# A nanobody interface on the ribonuclease P protein component

The surface covered by the binder spans a helix, neighboring strands and loops of the ribonuclease P protein component from *Baumannia cicadellinicola* subsp. *Homalodisca coagulata*. All structures and binding effects described here come from computation, not experiment.

Target sequence: MVKLHFSRNLRLLKPDHFAFVFQKPKLVRIQQMVILGRINTLVYPRVGMIIAKKYIKLAHERNHIKRLIRESFRLNQHKLCIMDFIIIAKSGLTKMNNFDIIKALEKLWHRYYRL

Starting nanobody (VHH): EVQLVESGGGVVQPGGSLRLSCAASGFTLTAPFEYWYRQAAGIERELIASIFEDGEINYVDSVKGRFTISRDNSENTMYLQMNSLRAEDTGLYYCAKFNYGVLLVEHIGENNFFVWGQGTLVTVSS

Numbering is sequential along each chain and follows no antibody scheme. Swaps are always in the nanobody, and each candidate is compared with the parent sequence, the best design up to that point.

## CDR1 and CDR3

Y35→W/F113→V alters both loops of the starting nanobody, which has no reliable pose from which to read contacts. The candidate is inferior by the score and is set aside. It also lacks a dependable pose, so no structural explanation is available.

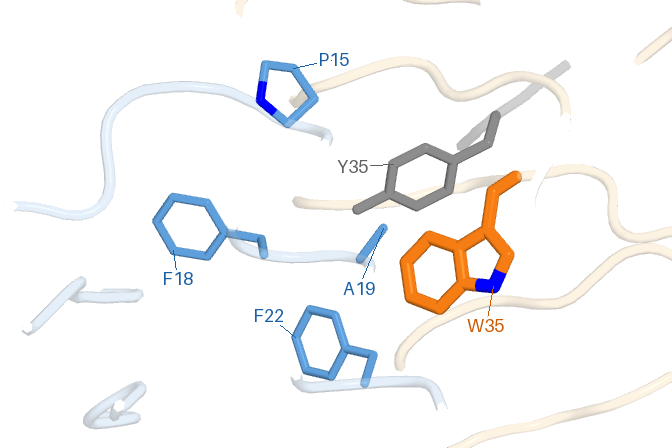
Y35→W near target P15, F18, A19 and F22, with the old side chain gray, the new one orange and target residues blue. These views use one predicted model apiece and draw its polar contacts as dashes; some don't hold up in repeat predictions, and the text doesn't count them.

G101→E/F113→Y changes two CDR3 residues whose contacts are likewise undefined. Predicted binding is greatly improved, and this becomes the parent sequence. A defined pose emerges, with Y113 against target P25 and L27, while E101 has no consistent partner. Either swap could be responsible.

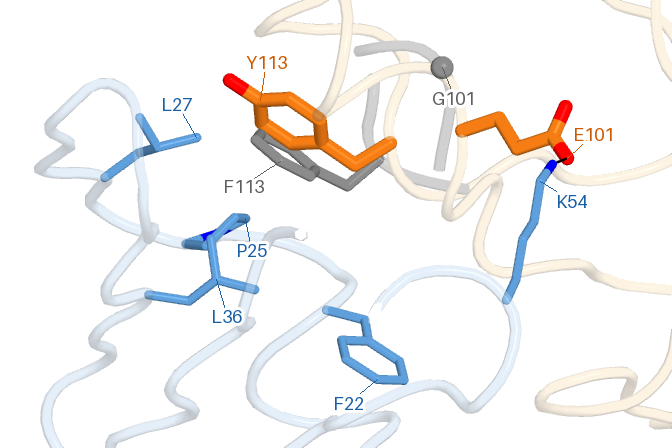
G101→E/F113→Y with target F22, P25, L27, L36 and K54.

## The target helix and adjoining strands

F33→T/F98→L replaces two rings that meet target F22. In CDR1, F33 also touches target I50; in CDR3, F98 reaches target L36 and I88. The pair is predicted to destabilize the complex severely. The nanobody can no longer be placed reliably, suggesting that one or both rings anchor it on this hydrophobic patch.

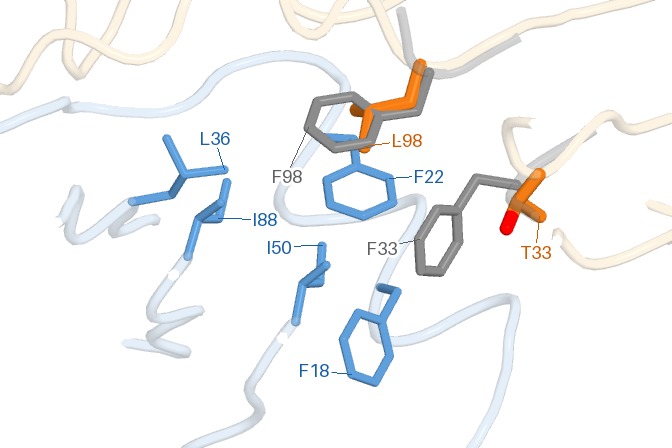
F33→T/F98→L laid onto the parent's pose, with target F22, L36, I50 and I88.

F98→I/E110→D exchanges the same CDR3 ring and shortens a glutamate that has no steady contact. Predicted binding is reduced. I98 keeps target F22 but loses target L36 and I88, and D110 remains free. New contacts from nanobody Y100, E101 and L103 apparently cannot make up for the smaller side chain.

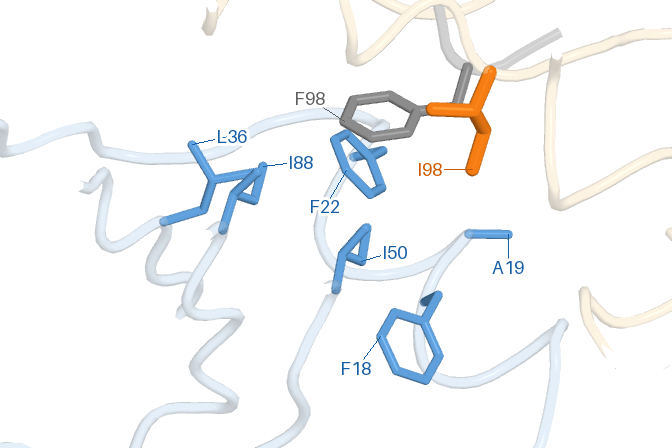
F98→I with target F22, L36, I50 and I88.

In Y35→Q/E110→Q, that free glutamate changes along with a tyrosine that lies on target P15 and A19 and hydrogen-bonds to the proline's backbone. By the score, the candidate is far inferior. No trustworthy pose remains, perhaps because flexible, polar glutamine cannot replace the ring's packing surface.

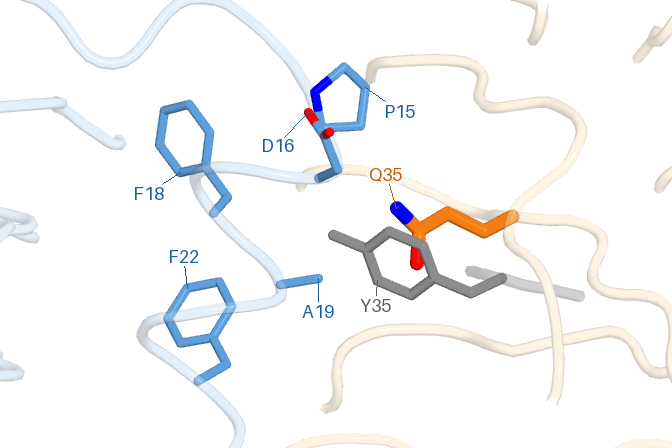
Y35→Q beside target P15, D16 and A19.

Y35→F/F52→W removes that tyrosine's hydroxyl and enlarges a CDR2 ring touching target L13, K14, P15 and F18. Predicted binding is essentially unchanged, and the parent sequence stays. F35 meets target A19 and F22, while W52 retains target P15 and F18. The hydroxyl seems dispensable, although the swaps could offset each other.

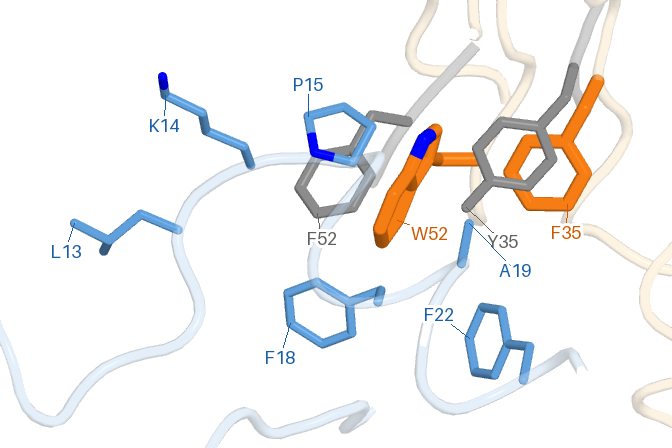
Y35→F/F52→W with target P15, F18, A19 and F22.

## Distal CDR3 and the edge of the site

E106→P/N111→S involves a CDR3 glutamate that grazes target R29 and an asparagine without a regular partner. The swaps are predicted to strengthen binding, and both are carried forward. Their contacts stay as they were, and nanobody Y35 loses its hydrogen bond, so contacts do not explain the gain. Proline may restrict the loop to a suitable shape.

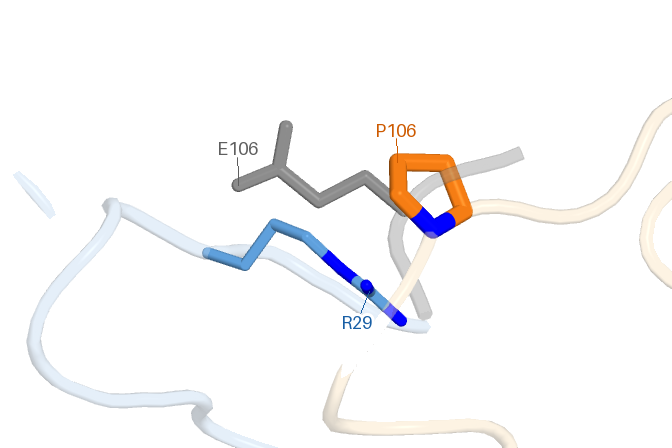
E106→P near target R29.

Y113→F/F114→Y moves a hydroxyl between adjacent rings, the first resting on target P25 and L27, the second on target A19, F22 and Q23. This candidate is inferior by the score. Both rings keep their partners, while nanobody L47 leaves target P15 and nanobody Y35 regains its hydrogen bond. Hydroxyl placement seems to matter, for reasons the contacts leave unclear.

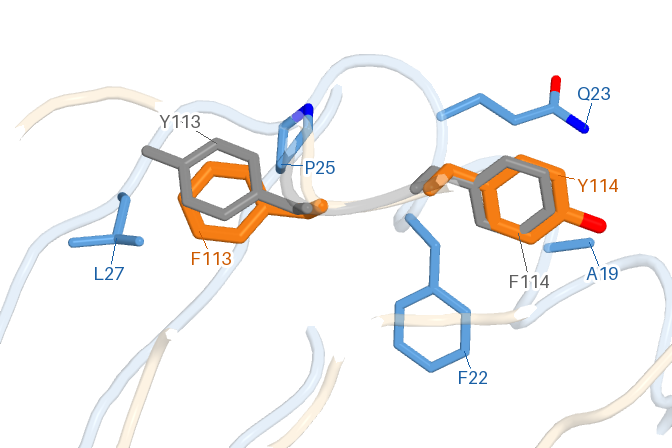
Y113→F/F114→Y with target A19, F22, Q23, P25 and L27.

## The strand face and its borders

F33→I/Y100→F alters the ring on target F22 and I50, together with a CDR3 tyrosine on target I50, Y55 and I88. The combination is predicted to weaken binding. I33 touches target F18 instead, and F100 retains only target I88. Their departure from target I50 may contribute, as may the lost hydrogen bond between framework Y37 and target Q23.

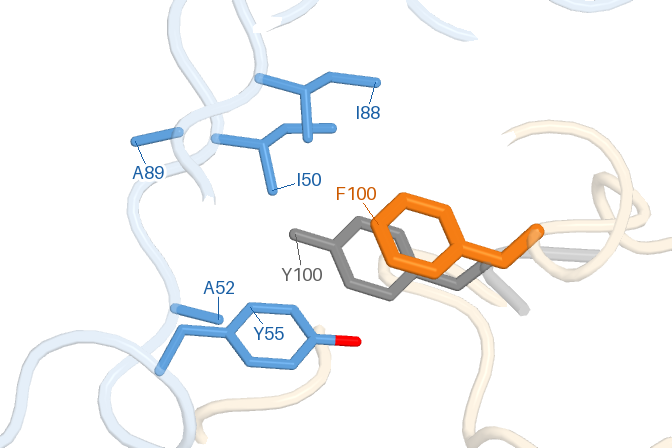
Y100→F with target I50, Y55 and I88.

F52→L/L104→H replaces the ring against target K14, P15 and F18 and a CDR3 leucine against target Y55. Predicted binding is reduced. L52 reaches only target P15, and nanobody Y37 loses its bond to target Q23. H104 adds a hydrogen bond to target Y55, which apparently does not repay those losses.

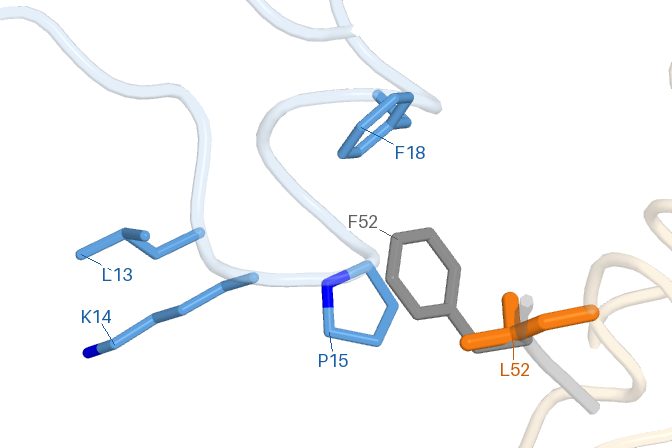
F52→L beside target L13, K14, P15 and F18.

Y100→I/V105→S changes the tyrosine on target I50, Y55 and I88 and a valine that brushes target R29. The pair is predicted to stabilize the complex and enters the parent sequence. I100 holds target I50 and I88, while S105 stays peripheral. Nanobody L103 gains target V34, and nanobody L104 meets target K90 through packing and a backbone hydrogen bond. A compact residue at 100 may let the loop settle closer, though serine could contribute.

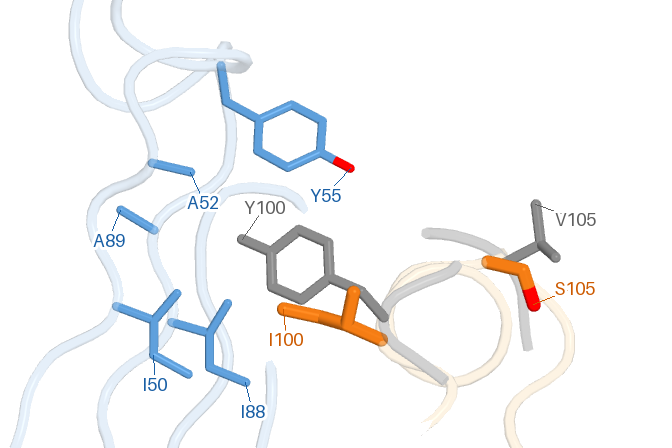
Y100→I/V105→S with target I50, A52, Y55 and I88.

F33→H/S105→I exchanges the phenylalanine on target F22 and I50 and the serine skimming target R29. Predicted binding is sharply reduced. The pose becomes uncertain, plausibly because a smaller, polar ring suits the hydrophobic patch poorly.

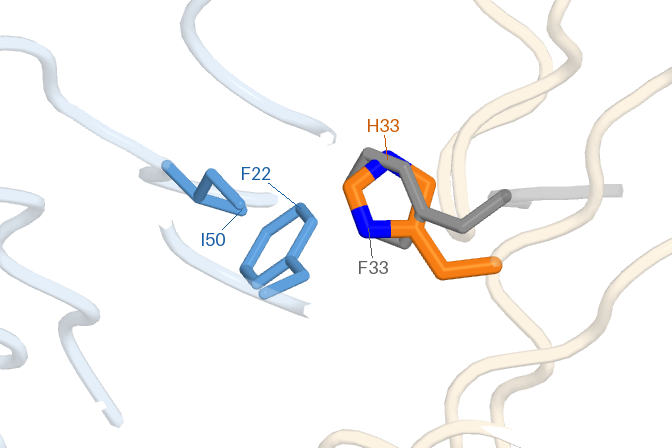
F33→H with target F22 and I50.

E53→D/F98→L shortens a CDR2 glutamate lying loosely along target M49 to A52 and replaces a ring on target F22. The result is far inferior by the score. L98 still meets target F22, D53 grazes target I50, and nanobody L103 loses target V34. These modest changes hardly explain so large a drop, but it fits a preference for phenylalanine at 98.

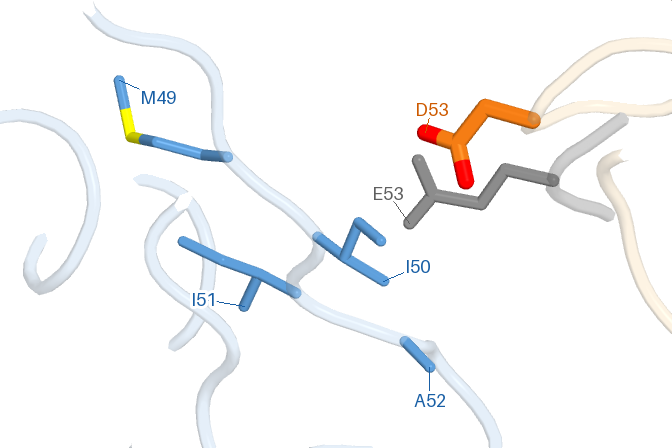
E53→D alongside target M49, I50, I51 and A52.

## Around the target loops

F33→L/L104→Y changes the ring on target F22 and I50 and the leucine on target Y55, I88 and K90. Together they are predicted to weaken binding. L33 loses target I50, while Y104 keeps the leucine's partners but not its backbone hydrogen bond to target K90. Shorter reach at 33 or added bulk at 104 could be the cause.

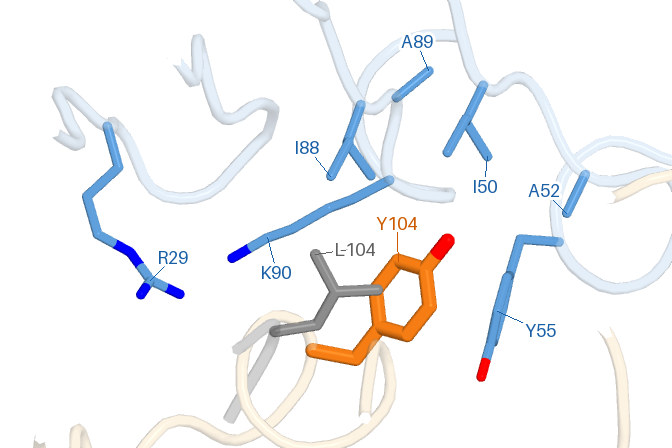
L104→Y with target Y55, I88 and K90.

S50→L/L104→E enlarges a CDR2 serine in marginal contact with target P15 and puts a charge in place of that same leucine. The swaps are predicted to destabilize the complex greatly. The nanobody shifts: L50 lies against target P15 and F18, and E104 trades its predecessor's packing for a hydrogen bond to target Y55. Charge on a nonpolar surface and crowding at the helix are both plausible reasons.

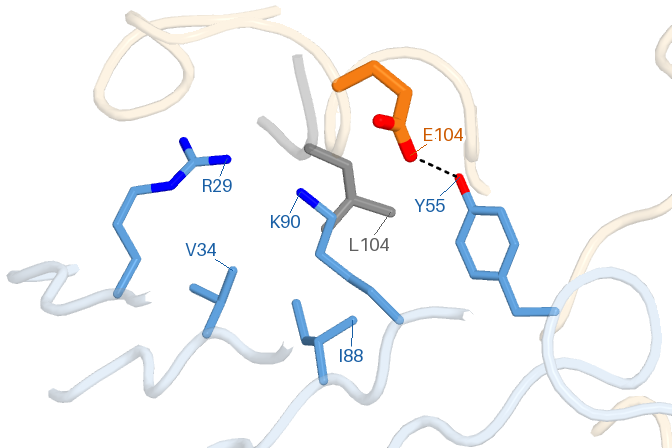
L104→E with target R29, V34, Y55, I88 and K90.

E53→A/I100→W trims the glutamate beside target M49 to A52 and enlarges the isoleucine on target I50 and I88. The score marks this candidate as inferior. A53 has no lasting contact, and W100 covers target I50, A52 and Y55 but leaves target I88. Nanobody L103 loses target V34, and nanobody L104 its bond to target K90, suggesting that bulk displaces the loop.

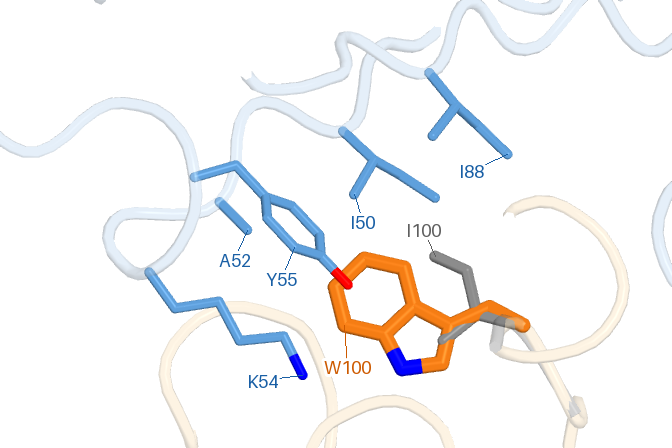
I100→W with target I50, A52, Y55 and I88.

## The interface as a whole

The best design carries Y100→I/G101→E/V105→S/E106→P/N111→S/F113→Y. It is far superior to the start by the score, and its interface is modelled with confidence.

Final sequence: EVQLVESGGGVVQPGGSLRLSCAASGFTLTAPFEYWYRQAAGIERELIASIFEDGEINYVDSVKGRFTISRDNSENTMYLQMNSLRAEDTGLYYCAKFNIEVLLSPHIGESNYFVWGQGTLVTVSS

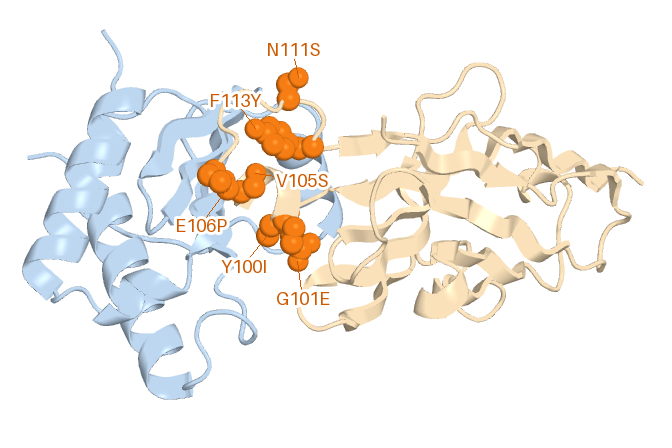
The final complex, with the target pale blue, the nanobody pale orange and side chains that differ from the start as orange spheres.

The predictions favor aromatic packing around the target helix. Nanobody F33, F98 and F114 gather on target F22, with phenylalanine preferred at each. Rings also suit nanobody position 35 (tyrosine or phenylalanine) on target A19, and position 52 (phenylalanine or tryptophan) on target P15 and F18. Framework Y37 and W116 engage target Q23.

Across the strands and loops, they favor aliphatic CDR3 residues: I100 on target I50 and I88, L103 on target L27, V34 and L36, and L104 on target Y55, I88 and K90. Backbone hydrogen bonds tie this loop to target R29 and K90. Nanobody E101 forms a salt bridge with target K54 in the final model, and nanobody Y113 covers target L27.

They disfavor smaller or polar residues at nanobody positions 33 and 35, aliphatic ones at 52 and 98, bulky rings at 100 and 104, and charge at 104. Because every candidate pairs two swaps, each single-position preference remains an inference.